Fitting a minibinder to the helices of a DUF4168 protein

A helical surface that mixes greasy side chains with glutamines and glutamates poses an awkward chemical problem. A binder gains by covering the nonpolar patches, but every polar group it strips of water needs a new partner. The target here, a DUF4168 domain-containing protein from Gammaproteobacteria, presented such a surface to a 65-residue minibinder.

Target sequence: MLKKMTALTALFIMALFSGSLQAQQPPAQQAPTPQAAPQIELTSELKSNFVSAYNDIMQIQMRYAQQLQSVTDEAEANGLQQAAQLEMQEAVEDNDLSIQEYNQIIQMASADPELLEELEAAIEAAS

Starting binder: MTIIEILFRIAEQQPPENRFFVYIFIAVLAADKGEELKEPLARFHLRIARRLVRKLRRRAGLPPQ

A model of the two together, with the target as the first chain:
């Protein structure tokens, strides 16, 4: 089917933007995928901001989790989750991250065991 | 329905960018209850949440789960 041909076309266009000719490997119409990870460059500053944001989010979560433990009504649970989500989004932005950057780092760590271990260790050390 | 099941249902209704925030909720509650999670992103949060919850419980003088 043509689903793969559509993905191939998108990757080819991205290669033109990224200067895919690092010349280490053939950029066959699929080759210029930047890593398996999203396109965010993880600088030391971004990692530090993420670690601080995650720890702030965990503190917010623990306050709301105590309230959620006695809740049996789905509408009440949803309201509390939405309130907590707003605080968590503020914590991310207060740590000089966009919501998009935060989520992309989570996705990158989910696909990269080495990054996952690095971030986990940093989160634990800063907590 | 348990609160964890409710939160998974809420996560399924969210756009992908919000779903990660719901998974951290689920992970903290599962860590506090000593439960396992199957969803890969929730398991990421669970690994971290278990250590943080134990650390915070020790600092507060609470017994470990």
């Amino acid at each position: 089917m043509l689903k793969k041909m559509t993905a191939l076309t998108a990757l080819f266009i991205m290669a033109l933007f990224s200067g895919s000719l690092q010349a280490q490997q053939p950029p066959a119409q699929q080759a210029p995928t930047p890593q398996a990870a999203p396109q965010i460059e993880l600088t030391s500053e971004l990692k530090s901001n993420f670690v601080s944001a995650y720890n702030d989010i965990m503190q917010i979560q623990m306050r709301y989790a105590q309230q959620l433990q006695s809740v049996t009504d789905e509408a009440e649970a949803n309201g509390l989750q939405q309130a907590a989500q707003l605080e968590m989004q503020e914590a991310v932005e207060d740590n000089d991250l966009s919501i998009q950057e935060y989520n992309q780092i989570i996705q990158m760590a989910s696909a990269d065991p080495e990054l996952l271990e690095e971030l986990e260790a940093a989160i634990e050390a800063a907590s | 329905m348990t609160i964890i099941e409710i939160l998974f249902r809420i996560a399924e209704q969210q756009p992908p960018e919000n779903r990660f925030f719901v998974y951290i909720f689920i992970a903290v509650l599962a860590a506090d209850k000593g439960e396992e999670l199957k969803e890969p992103l929730a398991r990421f949060h669970l690994r971290i949440a278990r250590r943080l919850v134990r650390k915070l419980r020790r600092r507060a003088g609470l017994p470990p789960q």

All structures and effects below came from computation, and none was measured in an experiment. Each variant was made from the current lead, initially the starting binder, and compared with it.

The first edit, F25I, changed a phenylalanine in the binder's second helix that lay against target Gln61, Tyr64, Leu68, Gln81, Ala84 and Met88. It was predicted to improve binding and was kept. Ile25 retained only Gln61 and Leu68, while binder Ile3 reached target Val71 and binder Val28 reached target Met62. The smaller side chain may have let its neighbours settle closer.

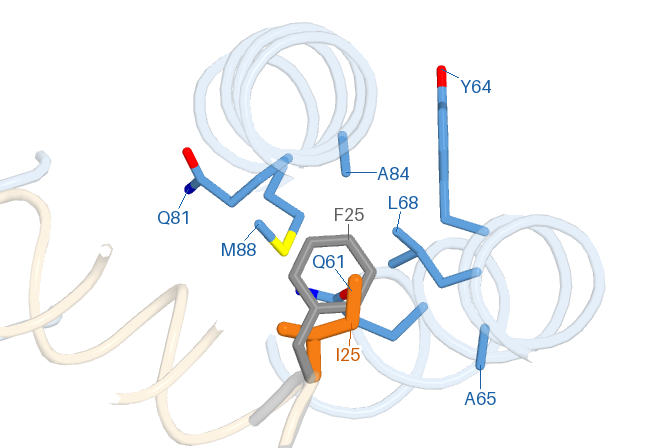
F25I, with the old side chain in gray, the new one in orange and target residues, including Gln61, Leu68 and Met88, in blue. The close-ups each come from a single predicted structure, whose polar contacts are dashed; the text counts only contacts that most of the models share.

Next came I3W with L52M. In the first helix, Ile3 touched target Leu68 and Val71; in the third, Leu52 touched target Tyr54, Met58, Ile123 and Glu124. The pair was expected to reduce affinity and was dropped. The complex could not be modelled reliably, leaving no contacts to explain why.

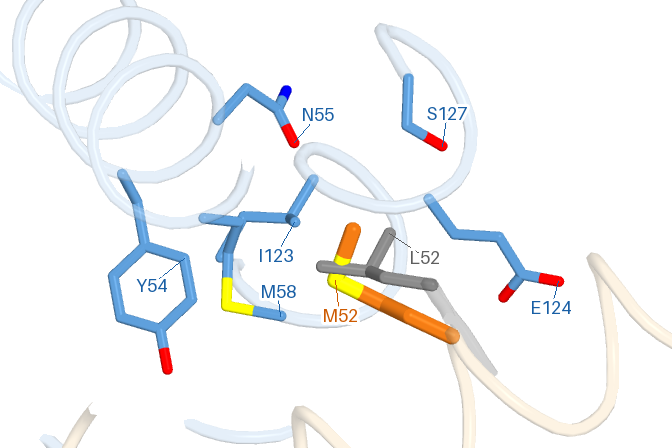
L52M near target Tyr54, Met58, Ile123 and Glu124.

I24G removed a second-helix side chain that rested on target Ile57, Gln61 and Tyr102. This was predicted to improve binding greatly, and the variant became the current lead. Gly24 only grazed Gln61. Glycine usually destabilizes a helix, so the gain suggests that isoleucine had crowded a spot where the two proteins needed to approach closely.

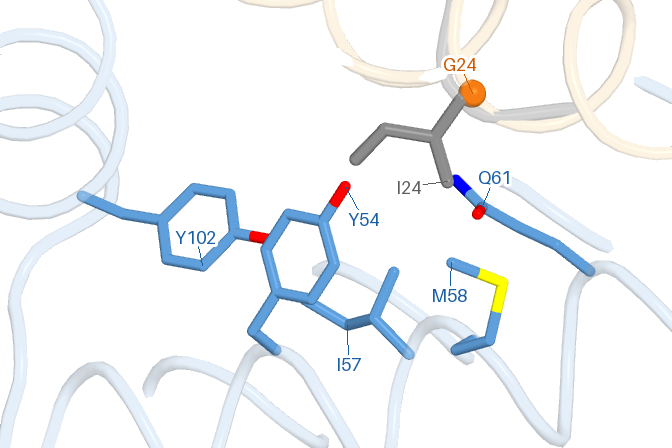
I24G beside target Ile57, Gln61 and Tyr102.

V22I slightly enlarged a second-helix residue that touched target Gln81. Predicted binding hardly changed, and valine stayed. Ile22 met the same glutamine, so the extra carbon apparently found little to do.

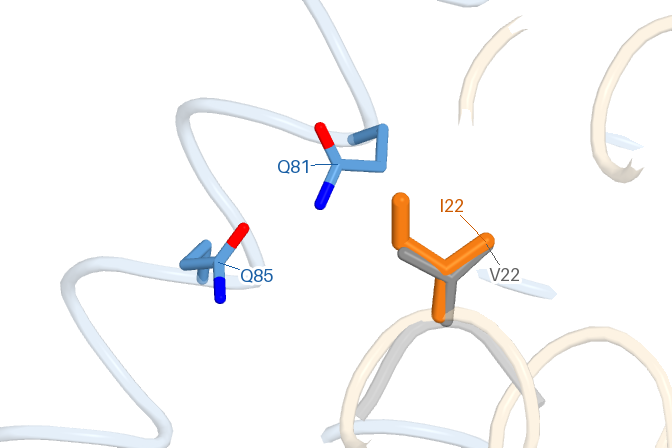
V22I with target Gln81 and Gln85.

In the third helix, F44Y added a hydroxyl to a ring seated against target Ile106, Ala109 and Leu116. Affinity was expected to remain about the same, and the edit was not adopted. Tyr44 kept only Leu116, but binder Phe20 picked up Ile106, perhaps offsetting the loss.

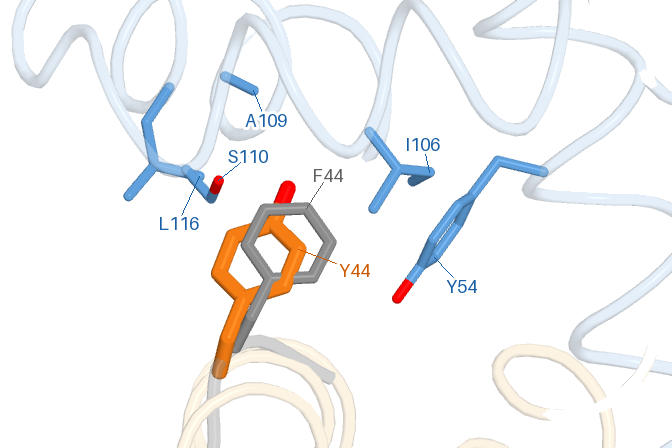
F44Y among target Ile106, Ala109 and Leu116.

G24T put a side chain back where glycine had skimmed target Gln61. It was predicted to impair binding severely, so glycine remained. Thr24 formed a hydrogen bond to Gln61, but binder Ile10 lost target Gln81 and binder Phe21 lost target Gln85. The new bond probably could not pay for a branched side chain in so tight a space.

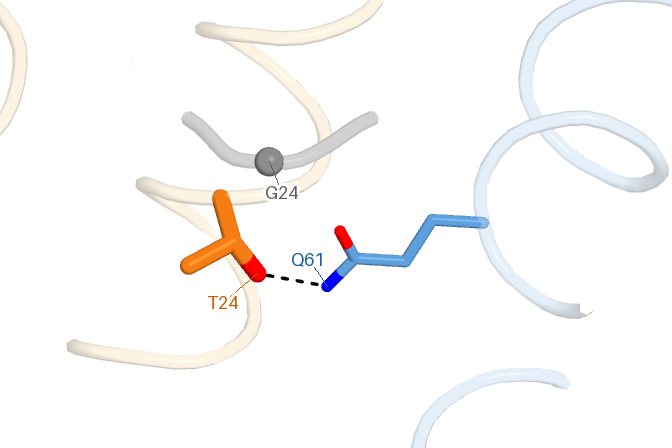
G24T next to target Gln61.

Q13R and H45L were tried together. Gln13, in the first helix, brushed target Glu74, while His45, in the third, lay against target Tyr54 and hydrogen-bonded to it. The variant was expected to enhance affinity, and both edits were carried forward. Arg13 had no consistent partner and Leu45 scarcely reached target Ile106, although binder Ile48 gained target Leu116 and binder Leu52 gained Tyr54. Other contacts were lost, and neither edit clearly explained the result.

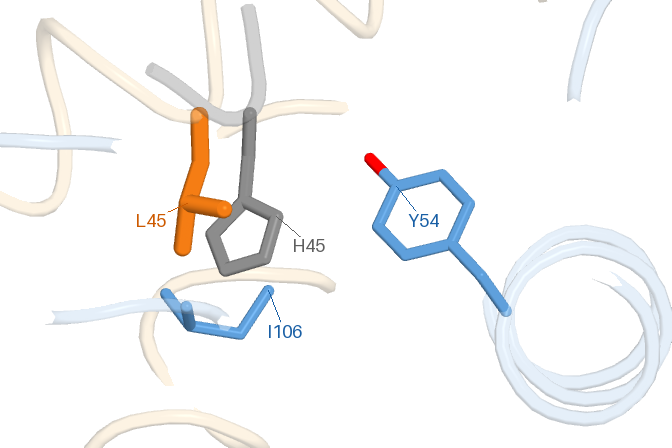
H45L with target Tyr54 and Ile106.

Another variant combined Q14N, at a loop residue lightly touching target Asn78, with G24N, opposite target Gln61. It was expected to reduce affinity sharply and was discarded. Asn14 brushed target Gln85, and Asn24 pressed against Gln61. Crowding at position 24 would fit the isoleucine and threonine results, though the loop edit may have contributed.

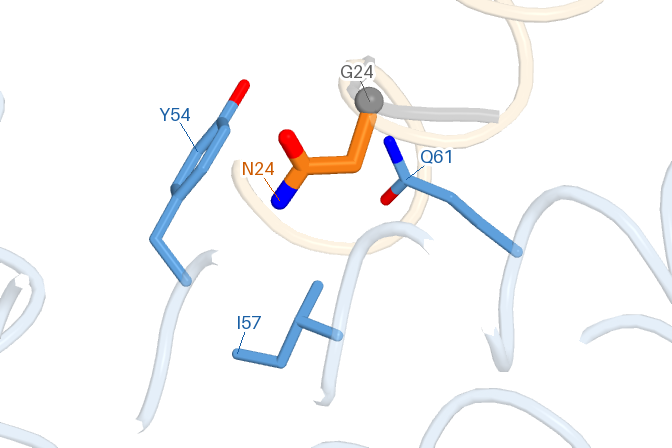
G24N near target Tyr54, Ile57 and Gln61.

L45H restored the histidine where leucine had grazed target Ile106, and L52V shortened a residue then touching target Tyr54, Ile123 and Glu124. Together they were predicted to improve binding and entered the current lead. His45 regained its hydrogen bond to Tyr54, Val52 met target Met58 and Ser127, and binder Arg47 formed a salt bridge with target Glu117. The restored bond, the valine's fit or both could have been responsible.

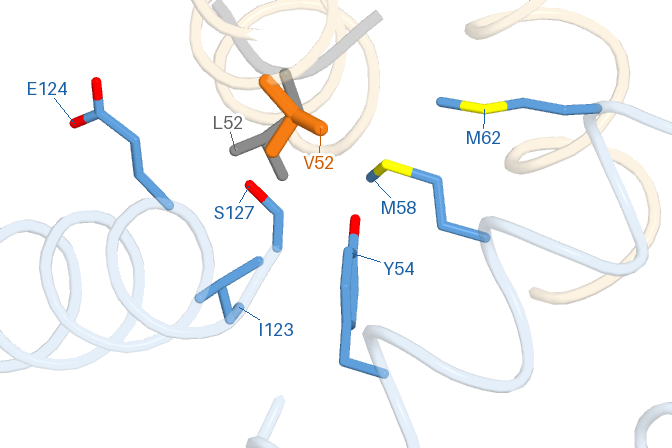
L52V among target Tyr54, Met58, Ile123 and Ser127.

N18E was paired with R59K. Asn18, in the second helix, touched target Gln85 and hydrogen-bonded to Gln89, while Arg59, near the binder's C-terminus, bonded to the backbone of target Ser127. Predicted affinity was essentially unchanged, and neither edit was kept. Glu18 hydrogen-bonded to Gln85 instead and Lys59 only brushed Ser127, apparently a roughly even trade.

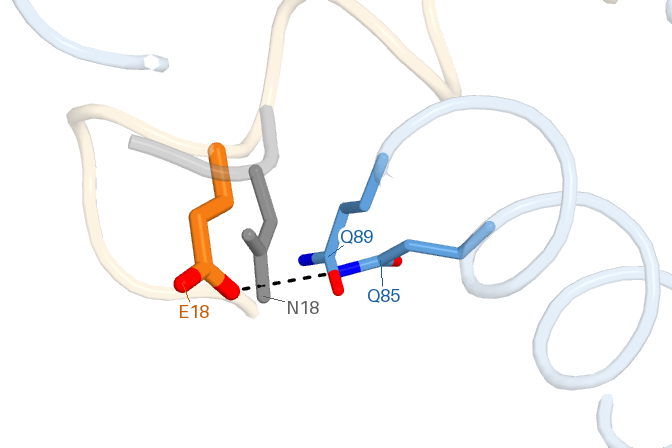
N18E beside target Gln85 and Gln89.

F21E and I48Y altered hydrophobic residues in the second and third helices. Phe21 sat among target Gln85, Met88, Val92, Ile99 and Tyr102, and Ile48 against target Tyr54, Glu120 and Ile123. The combination was predicted to impair binding greatly and was rejected. Glu21 hydrogen-bonded to Gln85 but lost Val92, Ile99 and Tyr102, while Tyr48 lost Glu120. Trading a ring for a charge in a greasy pocket was probably costly, although the bulkier tyrosine may have shared the blame.

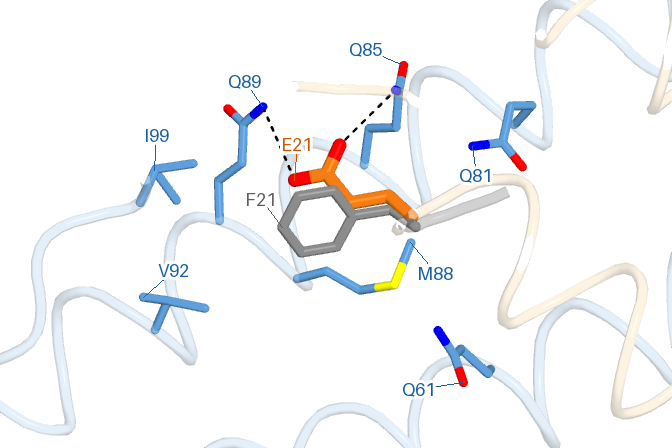
F21E with target Gln85, Met88, Val92 and Ile99.

R9K and D32E preserved the charges of first- and second-helix residues that just reached target Glu74 and Gln69, respectively. Little change in affinity was expected, and the current lead stood. Lys9 made a salt bridge to Glu74 and Glu32 a hydrogen bond to Gln69. Such bonds compete with water and may have added little.

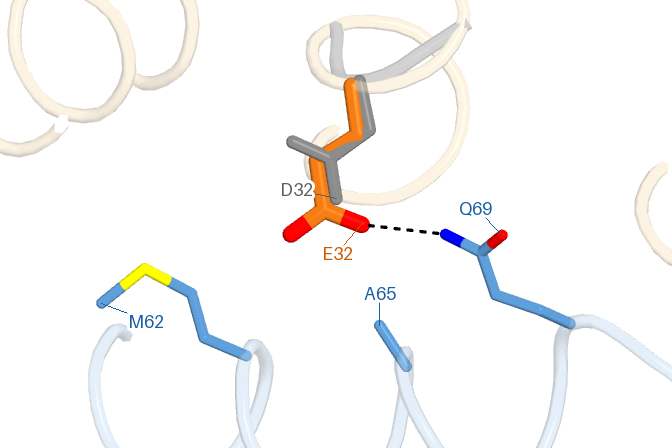
D32E near target Met62, Ala65 and Gln69.

Q14Y changed a loop residue that by then had no regular partner, and F20Q replaced a second-helix ring lying on target Asn103 and Gln107. This variant was expected to enhance affinity and became the current lead. Tyr14 lay against target Gln81 and Gln85, while Gln20 lightly touched target Asn103 and Ile106. A ring covering the glutamines may have helped, as may a polar residue at position 20, but the edits were not tested apart.

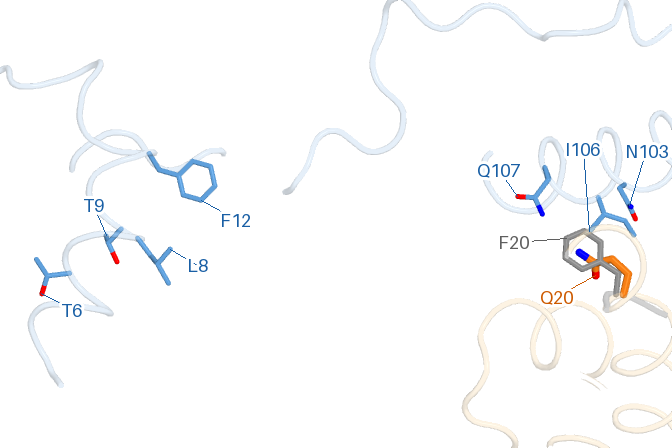
F20Q with nearby target residues, including Asn103, Ile106 and Gln107.

K55R replaced a third-helix lysine that hydrogen-bonded to the backbone of target Glu124 and Ser127. It was predicted to leave binding much as it was, so lysine stayed. Arg55 bonded to the backbone of target Glu124 and Ala125, suggesting that either positive side chain could serve the carbonyls at this helix end.

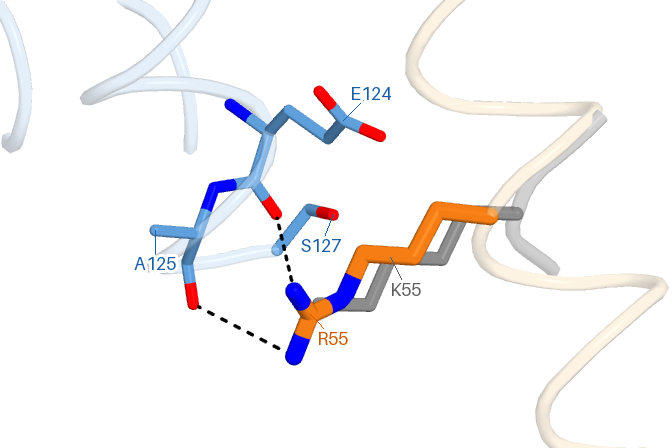
K55R beside target Glu124, Ala125 and Ser127.

F21K and V52T put polar side chains in place of the ring against target Met88, Val92, Ile99 and Tyr102 and the valine against target Met58 and Ser127. The edits were predicted to impair binding and were dropped. Like glutamate, Lys21 hydrogen-bonded to target Gln85 but gave up Val92, Ile99 and Tyr102, and Thr52 hardly reached Met58. Lost hydrophobic packing at either site was a plausible cause.

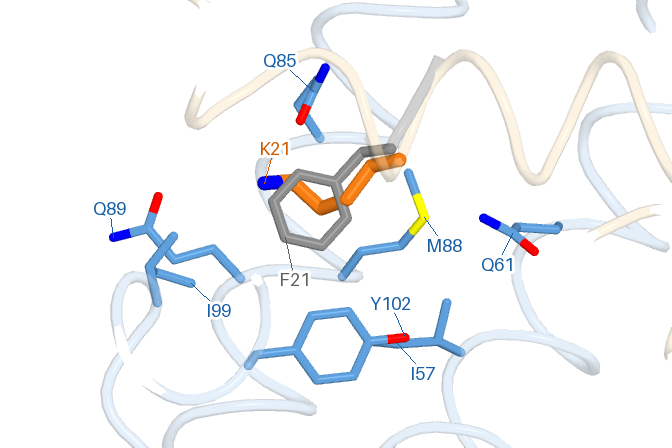
F21K among target Gln85, Met88, Ile99 and Tyr102.

E39N removed a charge from a binder loop residue with no lasting target contact. Expected affinity stayed about level, and the edit was left out. Asn39 found no steady partner either, presumably because it lay too far away.

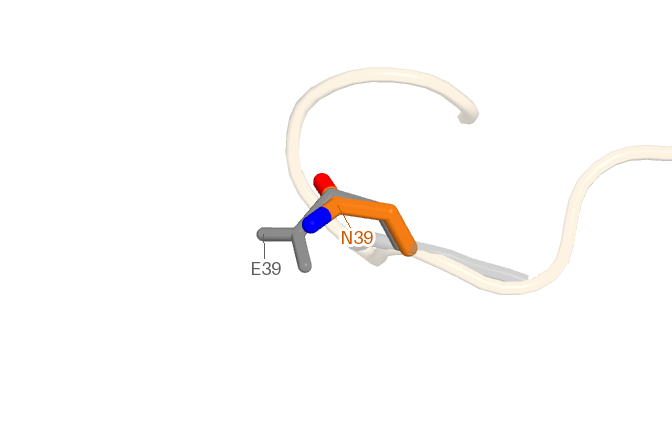
E39N, with no target residue close enough to be drawn.

The best design overall carried Q13R, Q14Y, F20Q, I24G, F25I and L52V. These edits together were predicted to improve binding greatly over the start, and the interface was modelled with confidence.

Final binder: MTIIEILFRIAERYPPENRQFVYGIIAVLAADKGEELKEPLARFHLRIARRVVRKLRRRAGLPPQ

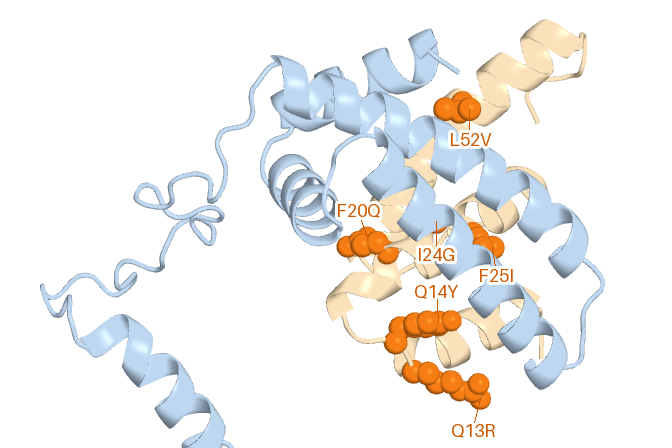
The final complex, with the target in pale blue, the binder in pale orange and side chains that differ from the start as orange spheres.

For this target, the predictions favored a second helix with bulk in selected places: Phe21 in the target pocket of Met88, Val92, Ile99 and Tyr102, glycine at position 24 opposite target Gln61, and isoleucine over phenylalanine at 25. Along the binder's third helix, the favored design placed hydrophobic Phe44, Ile48 and Val52 on the target, with His45 hydrogen-bonded to target Tyr54. Its loop residue Tyr14 covered target Gln81 and Gln85.

Positive side chains met the acidic patches. In the final model, binder Arg9 and Arg13 paired with target Glu74, and binder Arg47 and Arg51 with the target's cluster of Glu117, Glu120 and Glu124. Swaps between lysine and arginine made little predicted difference where they were tried. The predictions argued most clearly against the larger residues tried at position 24 and, with the caution due to paired edits, against a charge at 21. At both sites, a new hydrogen bond appeared to be a poor substitute for a good fit.